A tyrosine on a helix, with isoleucines, a lysine and an arginine around it, was the most distinctive residue of this site on the FAD assembly factor SdhE from Alphaproteobacteria. The binder was a 125-residue nanobody.

Target sequence: MNDEITNLKKIIRYRSLYSGTKETDIIYKRIIIDKLDNLNKEELLLLSSLFNEISDNVIFNFLTKKSKPSIKYQDLINKLINET

Starting nanobody: EVQLLESGGGLVQPGGSLRLSCAASGRTSSIYSVGWFRQAPGKGREFVATIFVPIGVPYYGDSVKGRFTISRDNSKNTAYLQMNSLRAEDTAVYYCAATKRFIFEAREPSDYDYWGQGTQVTVSS

The two are predicted to dock like this:
């Protein structure tokens, strides 16, 4: 078992649940939290970078298709919003 | 703003144990991570362990994994580093550090904004 991936998911889940607004929390739960088990380690680290670098308001706009993410995050965001 | 005070250092025999404490005071309510670094003579600061405070998730440096345990008492704003199976190479000044920035796996000295003065741990043999 890889404790690093498990711990990373726990912190991402925490960050997604406590974003500061109910609207953002709802979107983060549906789009990020429900998809965590579908992400590999590289994708989880990239998601962590997204949270480290980009404000919740801007991330929300990416997830709701109100703005386009940069090249670095495009594939990750597309995977998250194009649910399986 | 945030003040960190380490305690619990000292002299111990190889194979022994010590518990370090890091008491935080001041504006502590937004601390996201508390960690420990160490610096042996003639070396740079080495990451030892960190704990993500809101949910208590620990991370450890490879050289201490399995021997050291980081924990936190939220009611006392105090983090602990339980050091077991101590070796001569664990001899160093141990620094407590804290950050108010949300940083995933805060393992680098530059991730931390507040630092204690350090406590000496000496494993003699």
């Amino acid at each position: 078992m890889n404790d690093e991936i498990t711990n990373l998911k726990k912190i991402i889940r925490y960050r997604s649940l406590y974003s500061g607004t109910k609207e953002t929390d709802i979107i983060y739960k549906r789009i990020i939290i429900d998809k965590l088990d579908n992400l590999n380690k590289e994708e989880l680290l990239l998601l962590s970078s997204l949270f480290n670098e980009i404000s919740d308001n801007v991330i929300f706009n990416f997830l709701t298709k109100k703005s386009k993410p940069s090249i670095k995050y495009q594939d990750l965001i597309n995977k998250l919003i194009n649910e399986t | 703003e945030v003040q960190l005070l380490e305690s619990g250092g000292g002299l111990v025999q190889p194979g022994g144990s010590l518990r370090l404490s890091c008491a935080a005071s001041g504006r502590t309510s937004s601390i996201y991570s508390v960690g420990w670094f160490r610096q042996a003579p003639g070396k740079g600061r080495e990451f030892v362990a960190t704990i993500f405070v809101p949910i208590g998730v620990p991370y450890y440096g490879d050289s201490v994994k399995g021997r050291f345990t980081i924990s936190r008492d939220n009611s006392k704003n105090t983090a602990y580093l339980q050091m077991n199976s101590l070796r001569a190479e664990d001899t160093a000044v141990y620094y407590c550090a804290a950050t108010k920035r949300f940083i995933f796996e805060a393992r680098e000295p530059s991730d931390y904004d507040y630092w204690g003065q350090g406590t000496q741990v000496t494993v003699s043999s």

Every structure and outcome here was computed, and none was measured. Numbering runs sequentially along each chain, without an antibody scheme.

The tyrosine was the target's Tyr14. At the start, the nanobody's CDR2 loop lay against it and the target's Asn7, Lys10 and Ile11, while CDR3 reached across to the target's Arg15, Ser48 and Phe51. Each round edited the nanobody that was best so far, called the parent.

## Round 1

In p.Phe52Tyr/p.Phe102Leu/p.Glu105Leu, both original phenylalanines had touched the target's Ile11 and Tyr14, with Phe102 also reaching Arg15. Glu105 had sat near the like-charged target Glu4. The variant's predicted affinity came out behind the parent's. No reliable pose emerged, so contacts could not explain the loss.

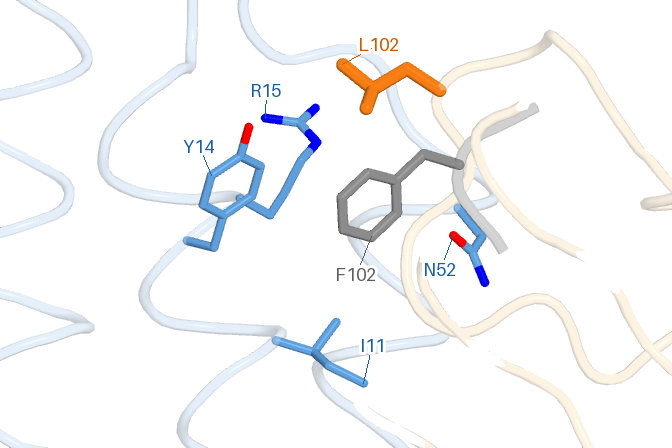
p.Phe102Leu with target Ile11, Tyr14 and Arg15, the old side chain in gray, the new in orange and target residues in blue. Each close-up shows one of several predicted models, with close polar atoms joined by dashes; some don't hold up in repeat predictions, and the text doesn't count them.

## Round 2

The edits p.Phe52Gln/p.Val57Ile/p.Phe102Met changed the same phenylalanines, plus a valine resting on target Asn7, Lys10 and Ile11. Modelled binding moved downward, and the placement was uncertain. Losing both rings may have left the target's Ile11 and Tyr14 poorly covered.

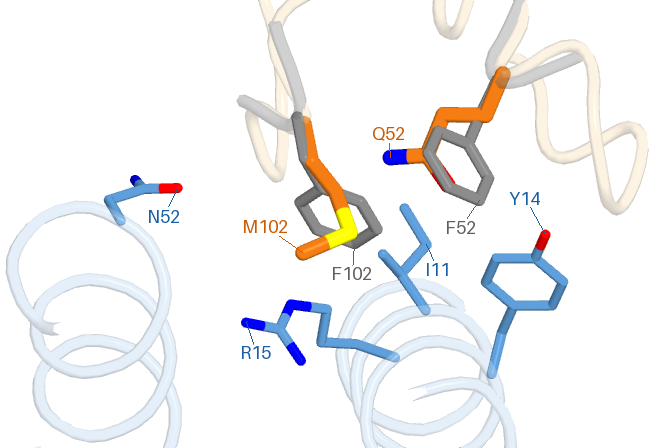
p.Phe102Met and p.Phe52Gln, overlaid on the parent's pose, with target Ile11, Tyr14 and Arg15.

## Round 3

With p.Phe102Leu/p.Phe104Ser/p.Glu105Leu, two edits from round 1 returned alongside one at Phe104, which had contacted target Ile11, Ile12, Arg15, Ser48 and Phe51. Binding was expected to be far stronger than the parent's, and this variant became the parent.

Ser104 hydrogen-bonded to target Ser48, and the backbones of Ser104 and Leu105 both bonded to target Asn52. Leu105 met target Leu8, Leu102 kept target Tyr14 and Arg15, and the unedited Tyr59 gained a hydrogen bond to target Glu4. The small serine probably let the loop settle close enough for backbone bonding, while Leu105 replaced a repulsive charge with hydrophobic contact. No edit was tested alone.

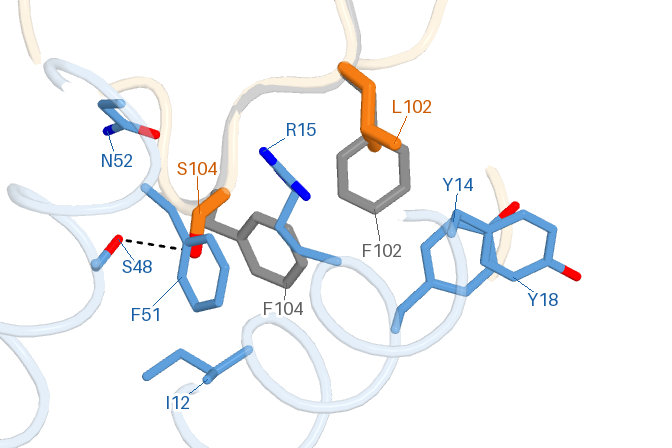
p.Phe104Ser and p.Phe102Leu, with the old binder overlaid on the new pose, beside target Arg15, Ser48, Phe51 and Asn52.

## Round 4

The pair p.Tyr59Arg/p.Leu105Val replaced both residues lying against target Leu8, including the tyrosine bonded to target Glu4. Predicted affinity fell far behind the parent's, without a dependable pose. Arginine could in principle pair with glutamate, but the ring and the longer leucine may have mattered more for packing.

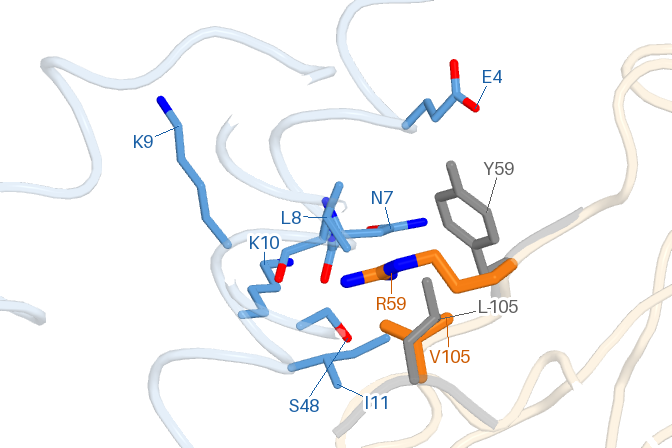
p.Tyr59Arg and p.Leu105Val, overlaid on the parent's pose, with target Glu4, Leu8 and Ile11.

## Round 5

In p.Ile55Glu/p.Val57Asp/p.Leu102Trp, Ile55 had touched target Lys10 and Tyr14, Val57 target Asn7, Lys10 and Ile11, and Leu102 target Tyr14 and Arg15. Computed binding dropped sharply, and the nanobody could not be placed with confidence. Despite the nearby lysine, two acids probably suited this largely nonpolar patch poorly, and tryptophan's bulk may have added strain.

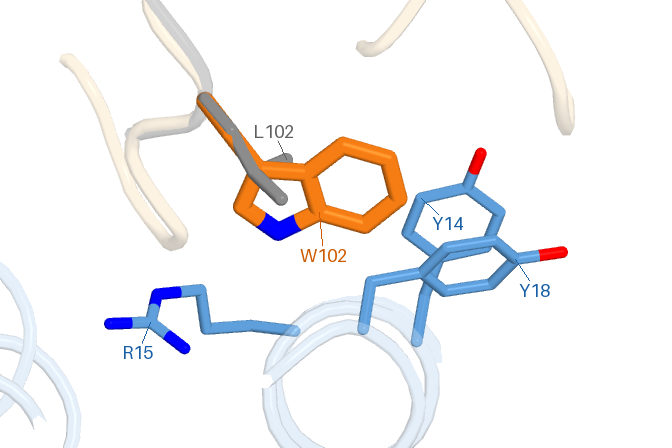
p.Leu102Trp, overlaid on the parent's pose, with target Tyr14, Arg15 and Tyr18.

## Round 6

Next came p.Phe52Tyr/p.Ile103Gln/p.Leu105Tyr. Phe52 had lain on target Ile11 and Tyr14, Ile103 had grazed target Asn52, and Leu105 had packed against target Leu8. The expected binding was much weaker than the parent's.

Tyr52 kept its partners, Gln103 rested on target Asn52, and Tyr105 spread over target Leu8, Ile11 and Leu45. New hydrogen bonds appeared too, although Val57 lost target Lys10 and Leu102 lost target Tyr14. The contacts did not readily explain so large a loss.

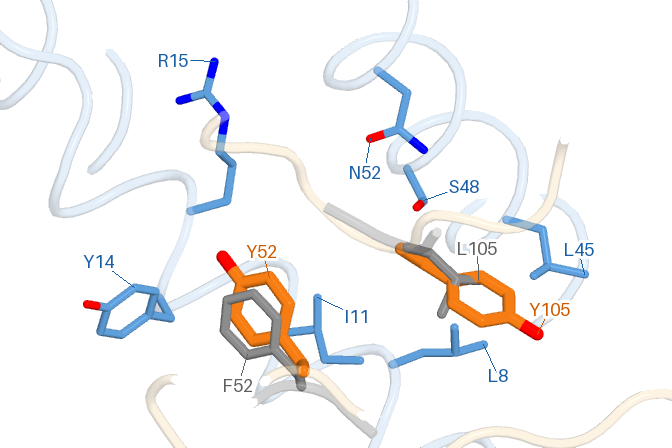
p.Leu105Tyr and p.Phe52Tyr with target Leu8, Ile11, Tyr14 and Leu45.

## Round 7

The edits p.Ile55Met/p.Leu105Phe kept hydrophobic residues where Ile55 had met target Lys10 and Tyr14, and Leu105 target Leu8. Modelled affinity ended up far behind, with no trustworthy pose. Shape seemed to matter as well as hydrophobicity at one or both positions.

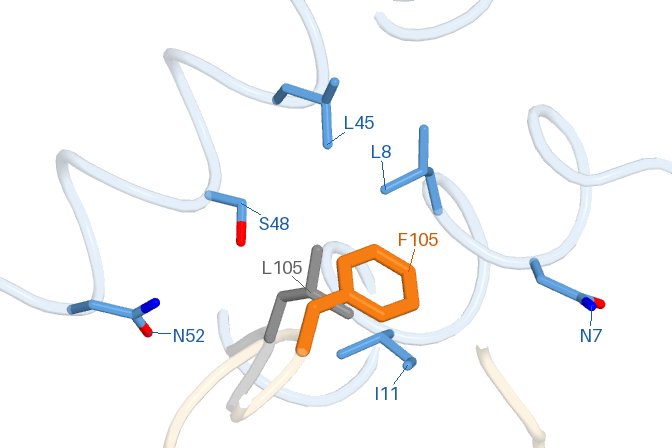
p.Leu105Phe with target Leu8, Ile11 and Leu45.

## Round 8

In p.Ile31Thr/p.Ile103Phe, Ile31 of CDR1 had made no steady target contact, and Ile103 had only brushed target Asn52. Predicted binding moved upward, and both edits were carried forward. Phe103 packed against that asparagine, while Thr31 stayed out of steady contact. Fuller packing may have helped, but an indirect effect of Thr31 was equally possible.

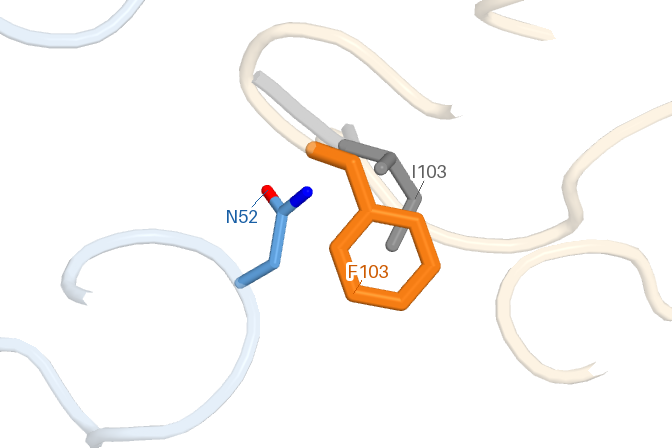
p.Ile103Phe beside target Asn52.

## Round 9

The set p.Pro58Ile/p.Phe103Ile/p.Ser104Tyr replaced a proline whose backbone bonded to target Asn7, the ring on target Asn52, and the serine bonded to target Ser48 and Asn52. Binding was predicted to be far weaker, and the pose was unresolved. A tyrosine at 104 plausibly crowded the space where serine had fitted.

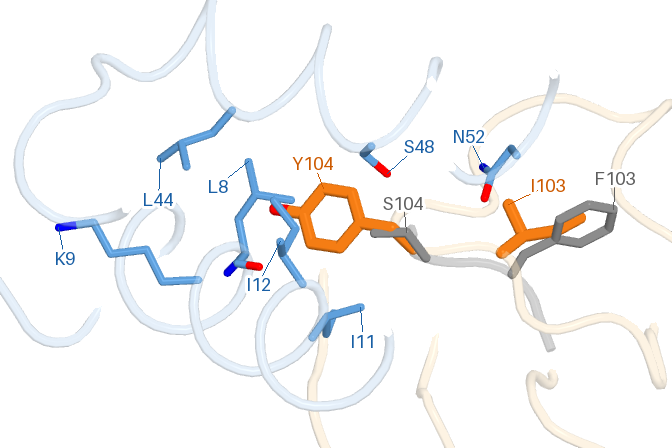
p.Ser104Tyr and p.Phe103Ile, overlaid on the parent's pose, with target Ile12, Ser48 and Asn52.

## Round 10

In p.Pro58Ser/p.Arg101Thr/p.Leu105Gly, Pro58 had bonded to target Asn7 and Arg101 had skimmed target Asn52. Leu105 had touched target Leu8, its backbone by then bonding to both target Ser48 and Asn52. Computed affinity trailed the parent's badly, and no convincing pose formed. Losing proline and gaining glycine may have loosened both loops, besides removing the leucine's packing.

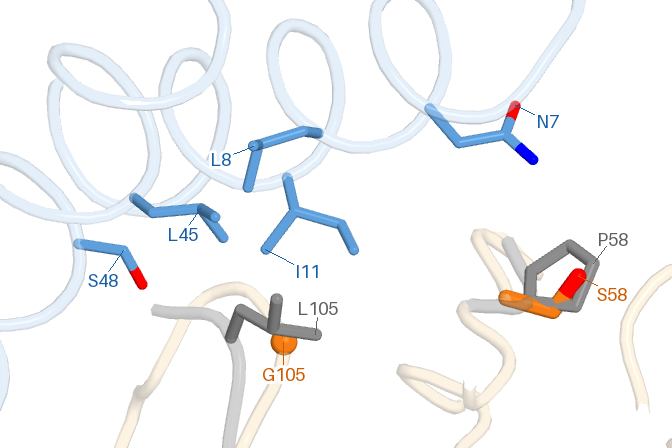
p.Leu105Gly and p.Pro58Ser, overlaid on the parent's pose, with target Asn7, Leu8 and Ser48.

## Round 11

All of p.Leu102Phe/p.Phe103Ile/p.Leu105Arg fell in CDR3, where the old side chains had met target Tyr14 and Arg15, target Asn52, and target Leu8, respectively. Modelled binding went steeply downward, leaving the arrangement uncertain. A charged arginine facing the target's leucine was one likely cost.

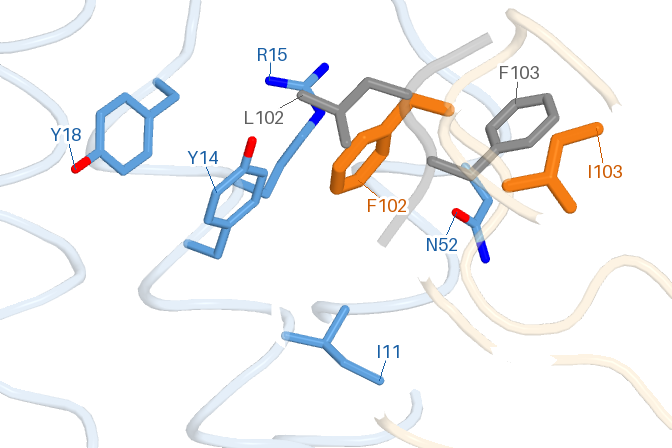
p.Leu102Phe and p.Phe103Ile with target Tyr14, Arg15 and Asn52.

## Round 12

The pair p.Phe52Ala/p.Pro58Leu changed the ring on target Ile11 and Tyr14 and the proline bonded to target Asn7. The expectation was for far weaker binding, with no reliable placement. Alanine could hardly have filled the ring's space, and leucine may have relaxed the backbone geometry.

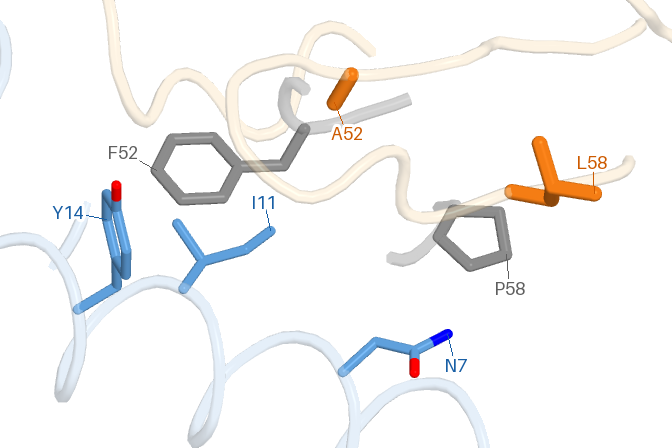
p.Phe52Ala and p.Pro58Leu with target Asn7, Ile11 and Tyr14.

## Round 13

In p.Val57Ile/p.Tyr59Trp/p.Asp111Val, Val57 had contacted target Asn7, Lys10 and Ile11, Tyr59 had bonded to target Glu4, and Asp111 had lightly touched target Asn52. Predicted affinity came out far behind, and the pose remained in doubt. Losing the tyrosine hydroxyl or enlarging the CDR2 side chains could have been responsible.

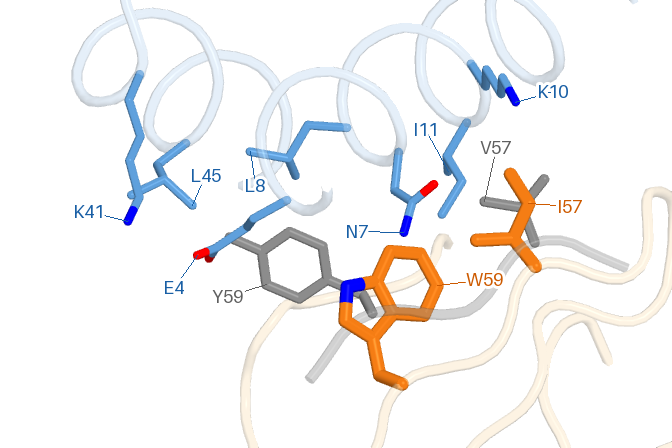
p.Val57Ile and p.Tyr59Trp with target Glu4, Asn7, Lys10 and Ile11.

## Round 14

With p.Val57Ile/p.Tyr59Phe/p.Ser104Trp, the same two CDR2 positions changed along with the serine bonded to target Ser48 and Asn52. Computed binding declined steeply from the parent's.

Ile57 kept valine's partners. Phe59 left target Glu4 for Asn7, Leu8 and Ile11, and Trp104 covered target Ile11, Arg15, Ser48 and Phe51 without serine's hydrogen bonds. Leu102 also lost target Tyr14 and Arg15. The extra hydrophobic surface apparently did not repay the lost bonds and packing.

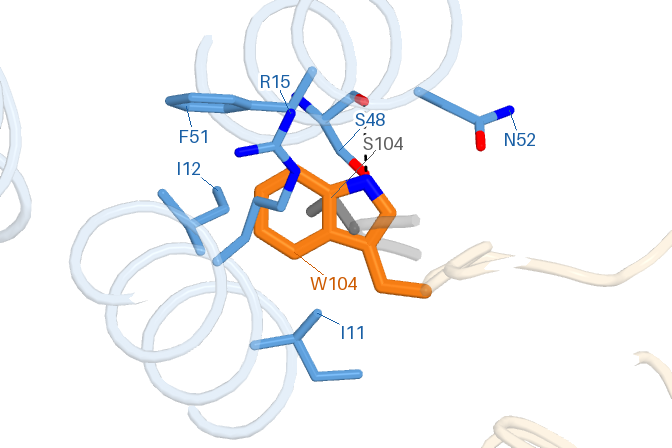
p.Ser104Trp with target Ile11, Arg15, Ser48 and Phe51.

## Round 15

The edits p.Pro58His/p.Tyr59Trp/p.Phe103Tyr replaced residues contacting target Asn7, Glu4 and Asn52, respectively. Binding was expected to be much weaker than the parent's.

His58 kept the backbone bond and Tyr103 stayed on target Asn52, but the pose shifted. Trp59 lay on target Asn7 and Ile11, and framework Lys65 lost its salt bridge to target Glu4. Giving up both links to that glutamate probably hurt, even though two like-charge pairings also disappeared.

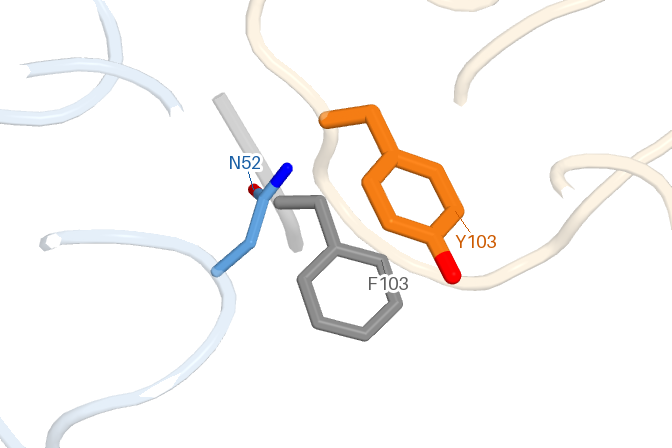
p.Phe103Tyr beside target Asn52.

## Round 16

In p.Pro58Gln/p.Ser104Tyr/p.Leu105Asn, the proline had bonded to target Asn7, and the two CDR3 residues to target Ser48 and Asn52. Modelled affinity landed far behind, without a credible pose. Bulk at 104 and a polar group facing target Leu8 may both have disturbed the loop's fit.

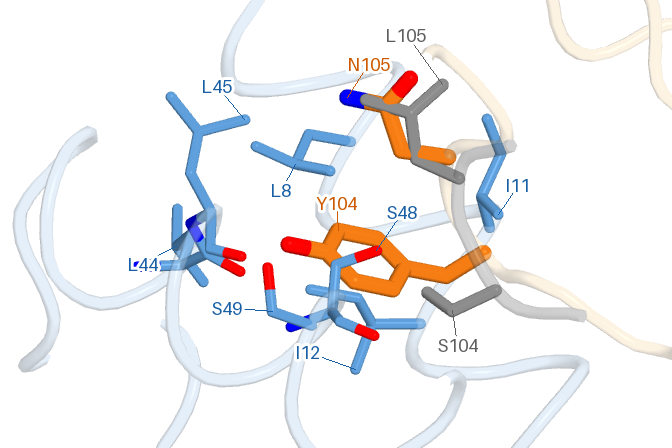
p.Ser104Tyr and p.Leu105Asn, overlaid on the parent's pose, with target Leu8, Ile12 and Ser48.

## Round 17

The set p.Ile55Leu/p.Phe103Ile/p.Ser104Phe altered Ile55, which had rested on target Lys10 and Tyr14, and restored two starting residues where the parent had engaged target Ser48 and Asn52. Predicted binding moved far downward, and the placement was unreliable. A ring at 104 was again a suspect, though not an isolated one.

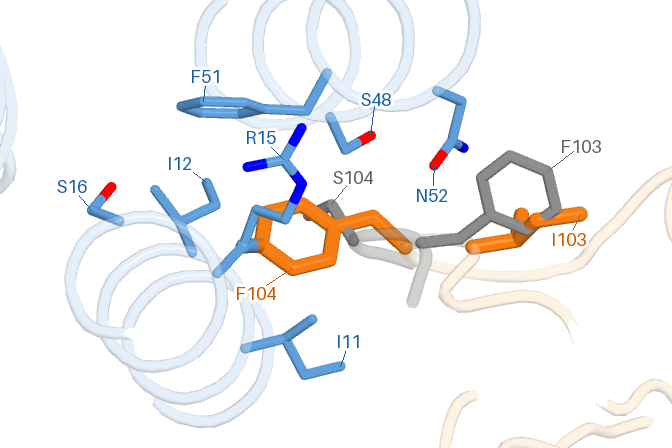
p.Ser104Phe and p.Phe103Ile with target Arg15, Ser48, Phe51 and Asn52.

## Round 18

With p.Leu102Phe/p.Phe103Ile/p.Ser104Phe, three residues that had spanned target Tyr14, Arg15, Ser48 and Asn52 returned to their starting identities. The variant was predicted to bind far more weakly than the parent.

Phe102 kept leucine's partners, and Ile103 only grazed target Asn52. Phe104 touched target Ile11 and held its backbone bond to Asn52, but the bond to Ser48 went, as did both backbone bonds from Leu105. This suggested that a small residue at 104 helped its neighbour bond too.

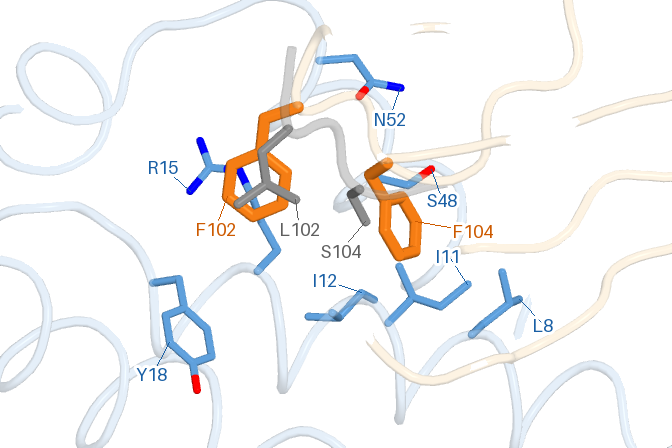
p.Ser104Phe and p.Leu102Phe with target Ile11, Arg15, Ser48 and Asn52.

## Round 19

In p.Phe52Tyr/p.Lys100Ser/p.Phe103Ile, Phe52 had lain on target Ile11 and Tyr14, Lys100 had lacked a steady target contact, and Phe103 had touched target Asn52. Predicted affinity came out ahead of the parent's, and the edits were kept.

Tyr52 and Ile103 retained their predecessors' partners, and Ser100 made no steady contact. Leu105 gained target Ile11, while Leu102 stopped packing on target Arg15. These small shifts did not clearly explain the gain. Both p.Phe52Tyr and p.Phe103Ile had appeared in losing variants, so their effect was hard to read apart from the accompanying edits.

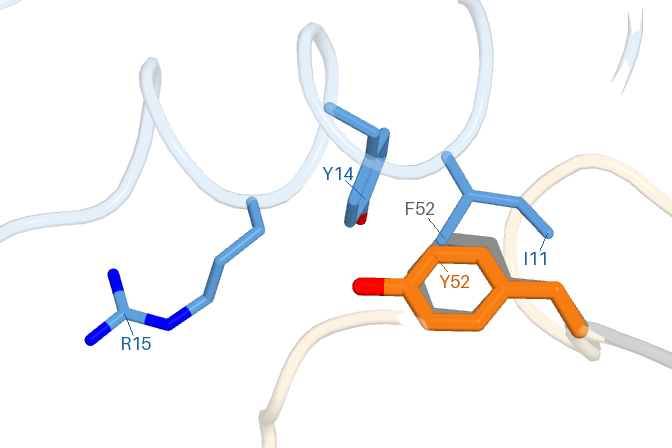
p.Phe52Tyr with target Ile11, Tyr14 and Arg15.

## What the target favored

The round 19 variant was the best overall, with a confidently modelled interface and far stronger predicted binding than the start. It carried p.Ile31Thr/p.Phe52Tyr/p.Lys100Ser/p.Phe102Leu/p.Phe104Ser/p.Glu105Leu.

Final nanobody: EVQLLESGGGLVQPGGSLRLSCAASGRTSSTYSVGWFRQAPGKGREFVATIYVPIGVPYYGDSVKGRFTISRDNSKNTAYLQMNSLRAEDTAVYYCAATSRLISLAREPSDYDYWGQGTQVTVSS

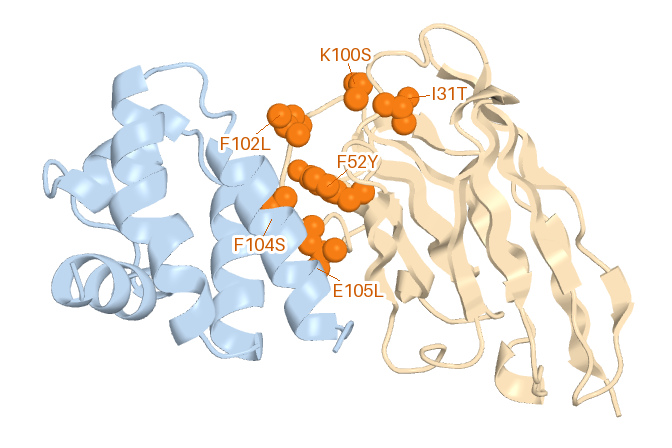
The final complex, with the target in pale blue, the binder in pale orange and side chains that differ from the start as orange spheres.

In CDR2, the predictions favored an aromatic ring at 52 against target Ile11 and Tyr14, flanked by Pro54 and the compact hydrophobic Ile55 and Val57. They also favored keeping Pro58, its backbone bonded to target Asn7, and Tyr59, its hydroxyl suited to target Glu4. Framework Asp62 and Lys65 added salt bridges to target Lys41 and Glu4, respectively, though each also lay near a like charge.

In CDR3, they favored leucine at 102 against target Tyr14 and Tyr18, a small hydrogen-bonding serine at 104 facing target Ser48, and leucine at 105 against target Leu8 and Ile11. That combination brought the loop's backbone into hydrogen bonds with target Arg15, Ser48 and Asn52. Position 103 accepted isoleucine or phenylalanine.

Because edits always came in groups, the cautions were inferences. The predictions disfavored variants with aromatic bulk at 104, acids at 55 and 57, no ring at 52, or any replacement tried for Pro58, Tyr59 or Leu105.